# Side-chain replacements in a minibinder against a bacterial DRTGG domain

A serine near the start of a helix, offering both its hydroxyl and its backbone for hydrogen bonding, marked the site examined on a bacterial DRTGG domain-containing protein. The binder was a 78-residue minibinder. Nothing was measured in a laboratory: all structures and outcomes were computational predictions.

Target sequence: MLLRDIVPLLDAVVLSGRRWLDIDIGRAFSSDLMSDVLAFSPEGTLLLTGLTNIQVVRTCEISGICAVLFVRGKVPGQQVIELAEQFNLPLLACNYSMFEASGRLFQSGVKGCR

Starting binder sequence: QNIVVNRRIEHRNGRVHFSALVDGRRMEFIVPADRFDDLTAEVAAKRGIDDEEAALAVGRLFTAVAVRRGRGSRVRIQ

Here is the predicted structure of the unmutated complex.
């Protein structure tokens, strides 16, 4: 599915990176542990997380994560958004919990990382 | 792939320096200290291991990611 299709699926908002909404999302990883993101998230993965700190974006850059969806209505600060823009990393947010957001993506055909 | 992180992990000027062997080839890393230390604390708590063992595990994680991403032998993490 395309990243833009997540917007109506999860009633999501686009925080940044609108020029990247046509990237294909075939795989997702849901975690609040950046060590697990490093270990298990291949390049091109969508990350779902409830963390909004700068380390999320820095970890995504190293791992090659292609987009981040913040759950539970969490929105990162402007410094985080600016760094994500520097890394060409689109950021989305939704009000669903991690489990509900993950479940809806899975039902739509997005695969897990293991 | 066989990743062996050198136990000499050094903090200098707000950065962590370490080296690893990947199938016998040497790789060298520079990582922001706040970032390395945050991951070390996370791994130590998650696995119930001491900070030294956790730091080596974090070194292996950065090395594995760098290899997966096709990085060269000198890796500076942002």

In the starting model, the binder's first helix ran from target Ser35 to target Gln55 and Arg58. Its second helix lay against target Leu38, Ala39 and Ile62. Each variant was built on and compared with the working design, the best sequence up to that point.

## Alanine 41 to arginine and valine 65 to alanine

With alanine 41 changed to arginine and valine 65 to alanine, recognition of the target was predicted to deteriorate. Position 41, in the first helix, made no lasting contact in either form. In the second helix, Val65 had rested against target Leu38 and Ile62, which the smaller alanine only grazed. This lost nonpolar contact may have outweighed small gains nearby. The starting design was retained.

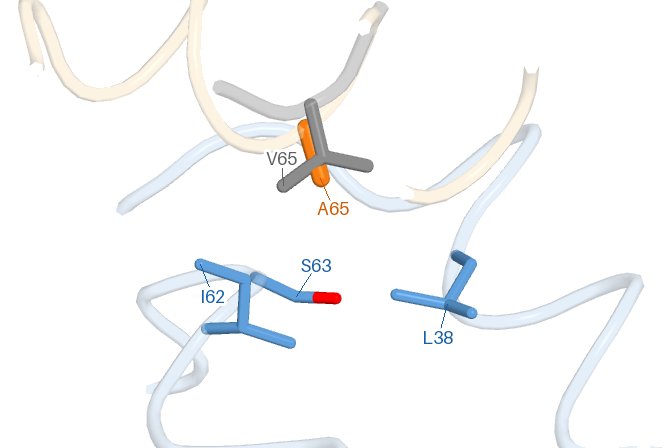
Valine 65 to alanine beside target Leu38, Ile62 and Ser63, with the old side chain gray, the new one orange and target residues blue. Throughout, dashed lines are the polar contacts of just the one model drawn; the text counts only contacts that most of the models share.

## Arginine 35 to histidine

The arginine 35 to histidine variant was predicted to be a far better binder than the working design. Binder Arg35, in the first helix, had hydrogen-bonded to the backbone of target Arg58 but placed two positive charges close together. Histidine preserved the packing on target Gln55 and Arg58 and bonded to target Thr59 instead. Binder Asp34 and Asp38 also gained hydrogen bonds to target Gln55. Relief of charge repulsion and these new bonds probably explained the gain, and His35 was carried forward.

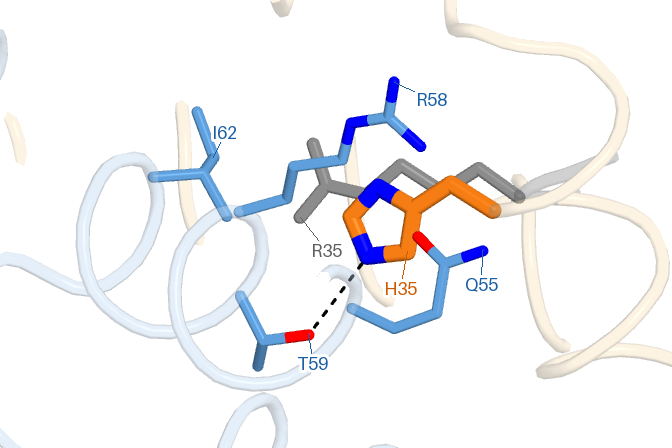
Arginine 35 to histidine beside target Gln55, Arg58, Thr59 and Ile62.

## Glutamate 42 to arginine and arginine 69 to asparagine

The binder was changed by glutamate 42 to arginine and arginine 69 to asparagine. Severe impairment of binding was predicted, and no reliable complex emerged. Binder Glu42 had hydrogen-bonded to the target's Ser35 hydroxyl and the backbone of Met34 and Ser35, at a helix start, where negative charge is generally favorable. Binder Arg69 had formed a salt bridge with target Glu43. Either charge reversal or loss of that bridge could have been responsible. Neither replacement was kept.

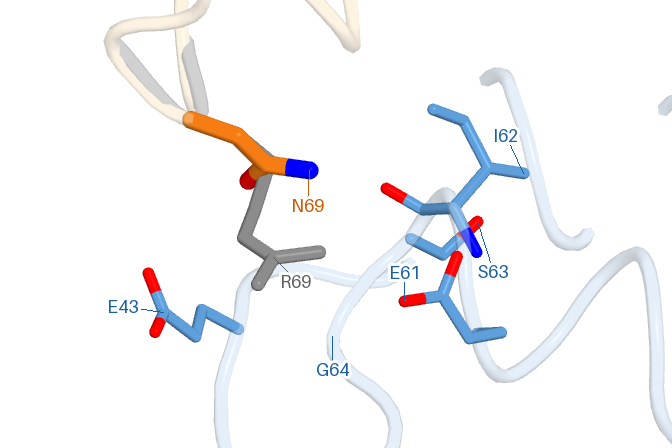
Arginine 69 to asparagine, laid onto the earlier design's pose, beside target Glu43, Glu61, Ile62, Ser63 and Gly64.

## Proline 32 to glycine, aspartate 34 to serine and arginine 69 to tyrosine

The modelled complex bearing proline 32 to glycine, aspartate 34 to serine and arginine 69 to tyrosine was likely much looser than with the working design. Glycine gave up the proline's packing on target Arg58, and serine lost the salt bridge to that residue while still bonding to target Gln55. Tyrosine lay against target Glu43 but could not pair with its charge. The two lost salt bridges offered a plausible explanation, although neither was tested alone. The variant was discarded.

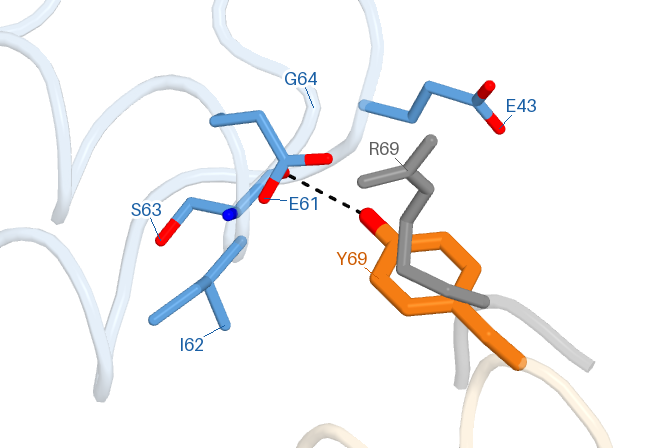
Arginine 69 to tyrosine beside target Glu43, Glu61, Ile62, Ser63 and Gly64.

## Alanine 41 to arginine

With only alanine 41 changed to arginine, recognition was predicted to continue essentially unaltered. Neither side chain engaged the target, and the replacement was not adopted. This suggested that the earlier paired loss had come from shortening binder Val65, though the working design had since acquired His35.

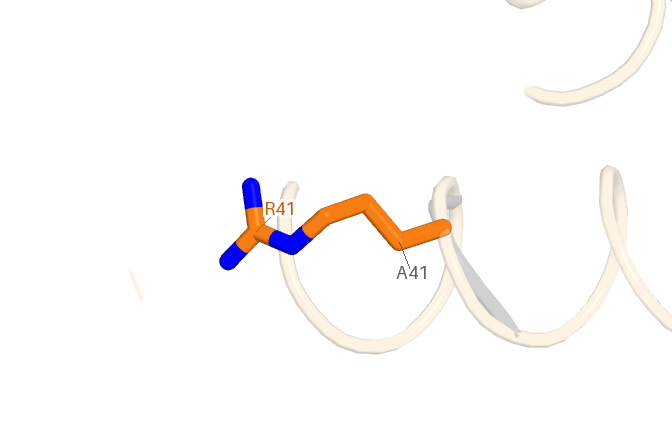
Alanine 41 to arginine, with no target residue close enough to be drawn.

## Alanine 20 to valine

The alanine 20 to valine variant was predicted to be about as good a binder as the working design. The position lay in the binder's third strand, away from the target, and the added bulk produced no contact. Ala20 was retained.

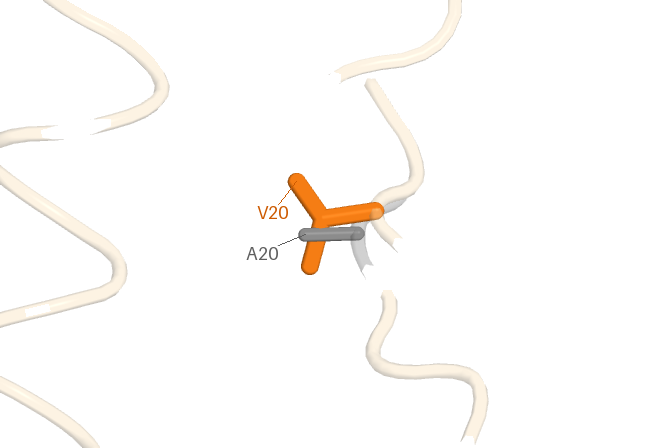
Alanine 20 to valine, with no target residue near enough to be shown.

## Leucine 61 to lysine

The binder was changed by leucine 61 to lysine, and marked impairment of binding was predicted. From the second helix, Leu61 had covered target Ser35, Leu38 and Ala39. Lysine no longer reached Ala39, and binder Leu39 and Arg68 both lost contact with target Leu38. A charged side chain appeared poorly suited to this largely nonpolar patch, and leucine stayed.

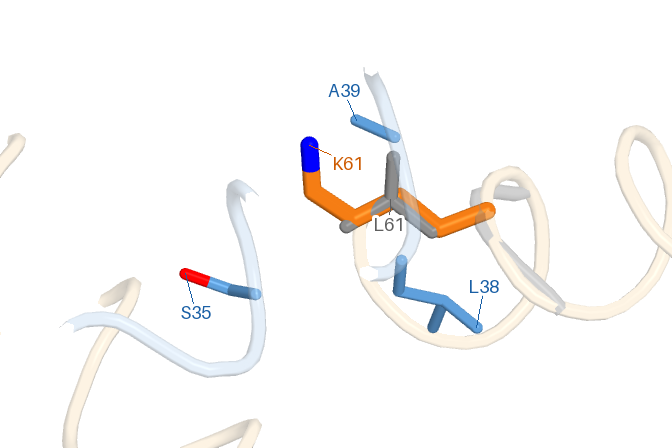
Leucine 61 to lysine beside target Ser35, Leu38 and Ala39.

## Valine 65 to proline

The complex bearing valine 65 to proline was predicted to be much looser than with the working design. Proline still touched target Ile62 but not Leu38, and binder Arg68 and Arg69 lost their hydrogen bonds to the backbone of target Leu38 and Ile62, respectively. Proline lacks the amide hydrogen needed within a helix, so it may have distorted the segment carrying both arginines. It was not kept.

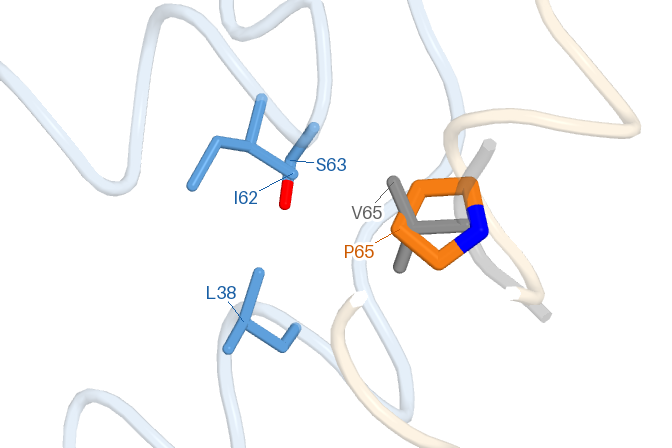
Valine 65 to proline beside target Leu38, Ile62 and Ser63.

## Phenylalanine 62 to leucine and valine 65 to alanine

With phenylalanine 62 changed to leucine and valine 65 to alanine, recognition was predicted to improve. Binder Phe62 had contacted target Ile62, whereas leucine lay against target Leu38, leaving binder Ala65 on target Ile62. Binder Arg71 gained a salt bridge with target Glu61 and binder Ile77 reached target Arg58, although binder Arg69 lost a backbone hydrogen bond.

Alanine 65 had earlier accompanied a predicted loss, so its effect seemed to depend on its neighbors. Binder Leu62 may have supplied the cover for target Leu38 that alanine could not. Both replacements entered the working design.

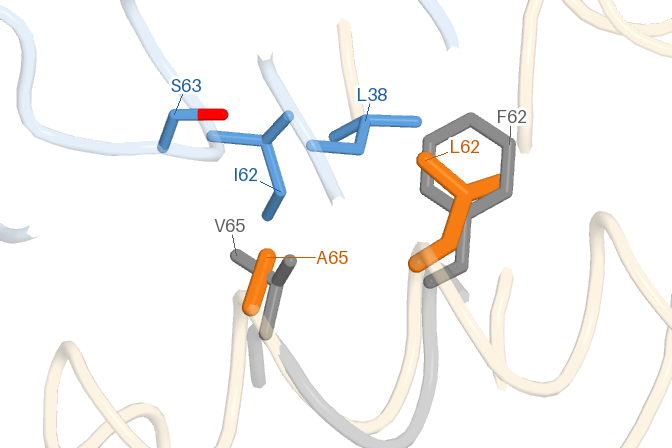
Valine 65 to alanine and phenylalanine 62 to leucine beside target Leu38, Ile62 and Ser63.

## Aspartate 34 to serine and glutamate 42 to alanine

The variant combining aspartate 34 to serine with glutamate 42 to alanine was predicted to be a far worse binder, and its placement on the target was uncertain. It removed both the carboxylate paired with target Arg58 and the one bonded around target Ser35. The first helix thus probably lost two polar anchors, whose contributions could not be separated. Both acids were retained.

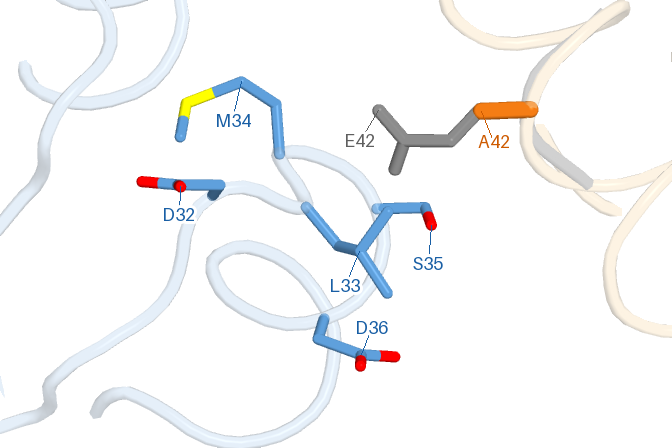
Glutamate 42 to alanine, laid onto the earlier design's pose, beside target Asp32, Leu33, Met34, Ser35 and Asp36.

## Aspartate 38 to glutamate, alanine 65 to glutamate and glutamine 78 to serine

The binder was changed by aspartate 38 to glutamate, alanine 65 to glutamate and glutamine 78 to serine. Severe impairment was predicted, with no dependable binding geometry. Previously, binder Asp38 had bonded to target Gln55, Ala65 had touched target Ile62, and the terminal Gln78 had reached target Leu83, Gln86 and Phe87. Placing a charge against the isoleucine was one possible cause, as was disturbing either other contact. None was carried forward.

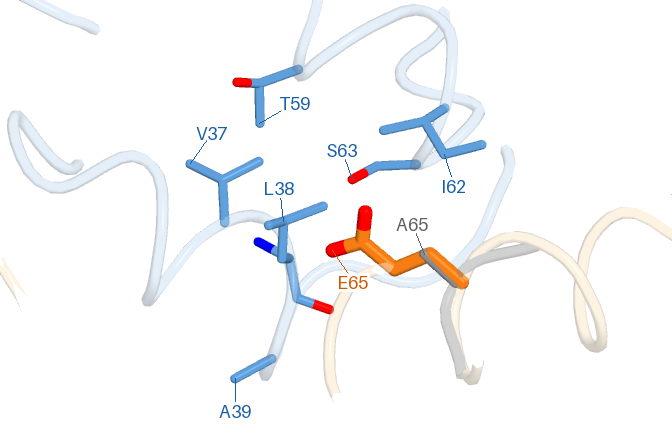
Alanine 65 to glutamate, laid onto the earlier design's pose, beside target Val37, Leu38, Ala39, Thr59, Ile62 and Ser63.

## Aspartate 34 to isoleucine and valine 43 to asparagine

The complex bearing aspartate 34 to isoleucine and valine 43 to asparagine was predicted to be much looser. Isoleucine could form neither the salt bridge to target Arg58 nor the hydrogen bond to target Gln55, and binder Asp38 also lost its bond to that glutamine. Position 43 only brushed target Ser35 in either form. The contacts pointed toward position 34, although an effect of asparagine on the binder's helix remained possible. The working design was unchanged.

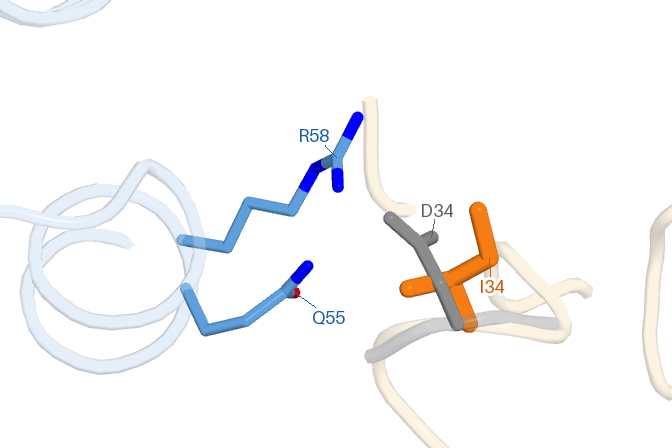
Aspartate 34 to isoleucine beside target Gln55 and Arg58.

## Leucine 39 to valine, glutamate 42 to methionine and leucine 61 to methionine

With leucine 39 changed to valine, glutamate 42 to methionine and leucine 61 to methionine, recognition was predicted to deteriorate sharply, and the binder could not be placed reliably. All three original residues had converged on target Ser35, and both leucines had also covered target Leu38. Methionine could not reproduce the glutamate's hydrogen bonds, and the shorter valine may have left a gap. The set was dropped without any one cause being established.

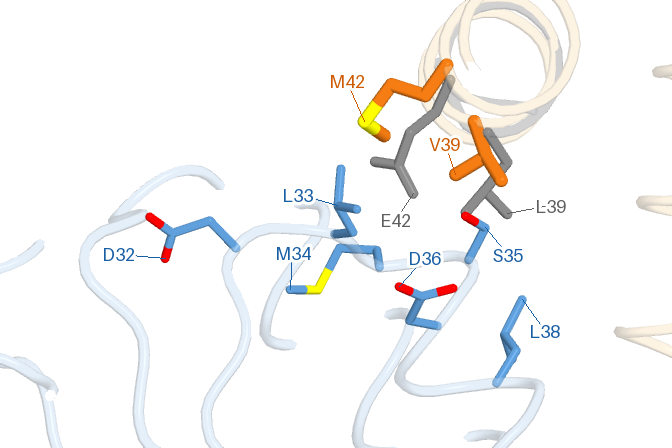
Glutamate 42 to methionine and leucine 39 to valine, laid onto the earlier design's pose, beside target Asp32, Leu33, Met34, Ser35, Asp36 and Leu38.

## Arginine 68 to isoleucine and arginine 71 to threonine

The variant with arginine 68 to isoleucine and arginine 71 to threonine was predicted to be a far worse binder. Binder Arg68, in the second helix, had bonded to the backbone of target Leu38, and Arg71, in the following loop, had paired with target Glu61. Isoleucine only skimmed target Glu43, and threonine made no stable contact. The shorter, uncharged side chains apparently lacked the reach and chemistry for this acidic edge, and both arginines stayed.

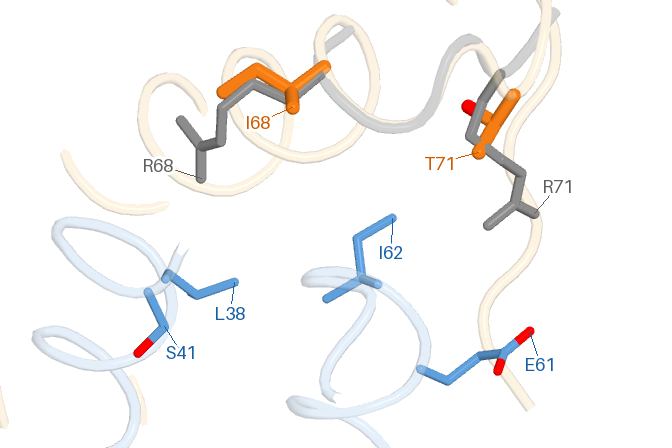
Arginine 68 to isoleucine and arginine 71 to threonine beside target Leu38, Ser41, Glu61 and Ile62.

## Leucine 39 to phenylalanine and glutamate 42 to glutamine

The binder was changed by leucine 39 to phenylalanine and glutamate 42 to glutamine. Marked impairment was predicted. Phenylalanine kept the leucine's contacts and extended to target Thr59. Glutamine still bonded to target Ser35 but exchanged the target's Met34 backbone for Gln55. Meanwhile, binder Asp34, His35 and Asp38 lost their hydrogen bonds to target Gln55 or Thr59. The larger ring, the neutral amide or both may have upset that network. Neither was adopted.

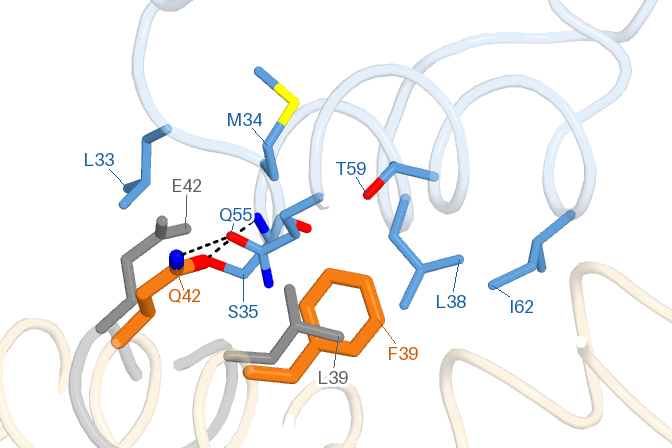
Glutamate 42 to glutamine and leucine 39 to phenylalanine beside target Leu33, Met34, Ser35, Leu38, Gln55, Thr59 and Ile62.

## Histidine 35 to tyrosine, glutamate 52 to arginine and serine 73 to proline

The complex bearing histidine 35 to tyrosine, glutamate 52 to arginine and serine 73 to proline was predicted to be tighter than with the working design. Tyrosine preserved the histidine's contacts, including the hydrogen bond to target Thr59, and added packing against that threonine. Binder positions 52, in the second helix, and 73, in a loop, made no lasting target contact before or after. The larger ring was a plausible source of the gain, but indirect effects of the other two were not excluded. All three were carried forward.

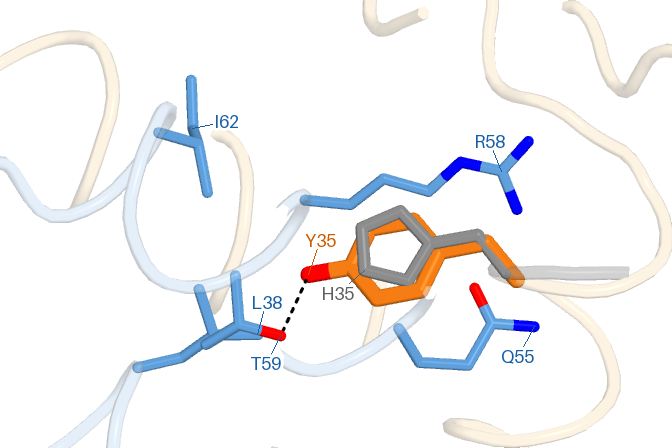
Histidine 35 to tyrosine beside target Leu38, Gln55, Arg58, Thr59 and Ile62.

## Alanine 65 to leucine and glutamine 78 to tryptophan

With alanine 65 changed to leucine and glutamine 78 to tryptophan, recognition was predicted to deteriorate. Leucine contacted target Leu38 and Ser63 instead of Ile62. Its neighbors rearranged: binder Leu61 left target Ser35, and binder Arg68 switched from the backbone of target Leu38 to that of Ser41. Tryptophan kept the backbone hydrogen bond to target Arg58 but lost the contact with target Phe87. Either crowding at position 65 or the lost terminal packing could have accounted for the result, and neither replacement was kept.

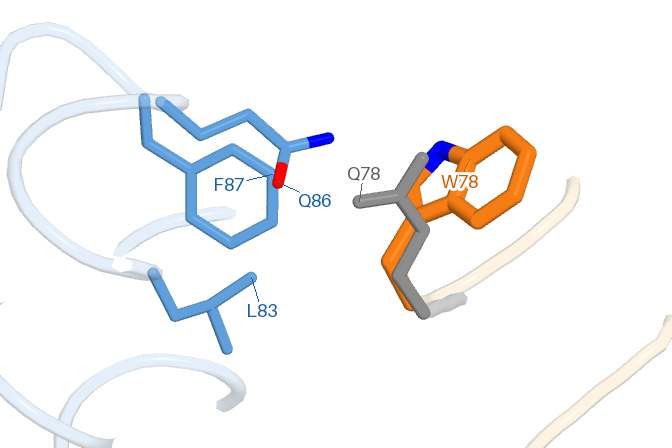
Glutamine 78 to tryptophan beside target Leu83, Gln86 and Phe87.

## The resulting design

The best design overall differed from the start by Tyr35, Arg52, Leu62, Ala65 and Pro73. It was predicted to bind far better than the starting sequence, and its interface was modelled with confidence.

Final binder sequence: QNIVVNRRIEHRNGRVHFSALVDGRRMEFIVPADYFDDLTAEVAAKRGIDDREAALAVGRLLTAAAVRRGRGPRVRIQ

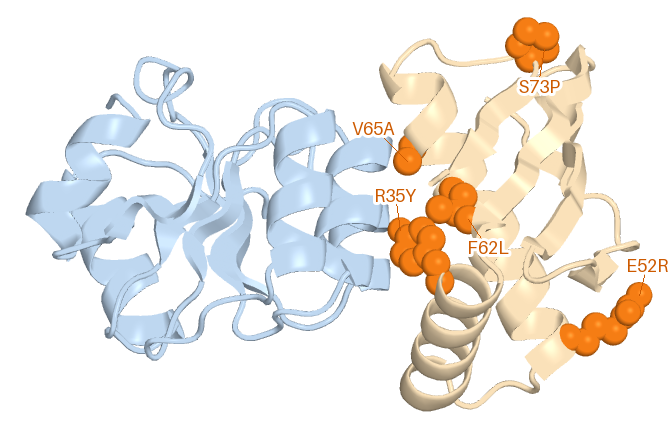
The whole final complex, with the target pale blue, the binder pale orange and the side chains that differ from the start as orange spheres.

## What the predictions favored at this site

Around target Ser35, the predictions favored a glutamate at binder position 42, with binder Lys46 alongside pairing with target Asp36. Every variant lacking that glutamate fared far worse, although each carried other replacements. At target Gln55, Arg58 and Thr59, they favored aspartates at binder positions 34 and 38 and a hydrogen-bonding ring, histidine or tyrosine, at 35. Removing arginine from position 35 gave the clearest gain attributable to a single replacement.

The nonpolar center, target Leu38, Ala39 and Ile62, was best matched in the models by binder leucines at 39, 61 and 62, with alanine at 65 when Leu62 was present. At the edges, the favored design kept binder Arg68 on the target backbone, Arg69 and Arg71 opposite target Glu43 and Glu61, and Gln78 against target Phe87.

The predictions argued against positive charge beside target Arg58, charged side chains in the nonpolar center, proline within the second helix, and removal of the binder's salt-bridging residues. Single replacements away from the target, at binder positions 20 and 41, brought no predicted benefit.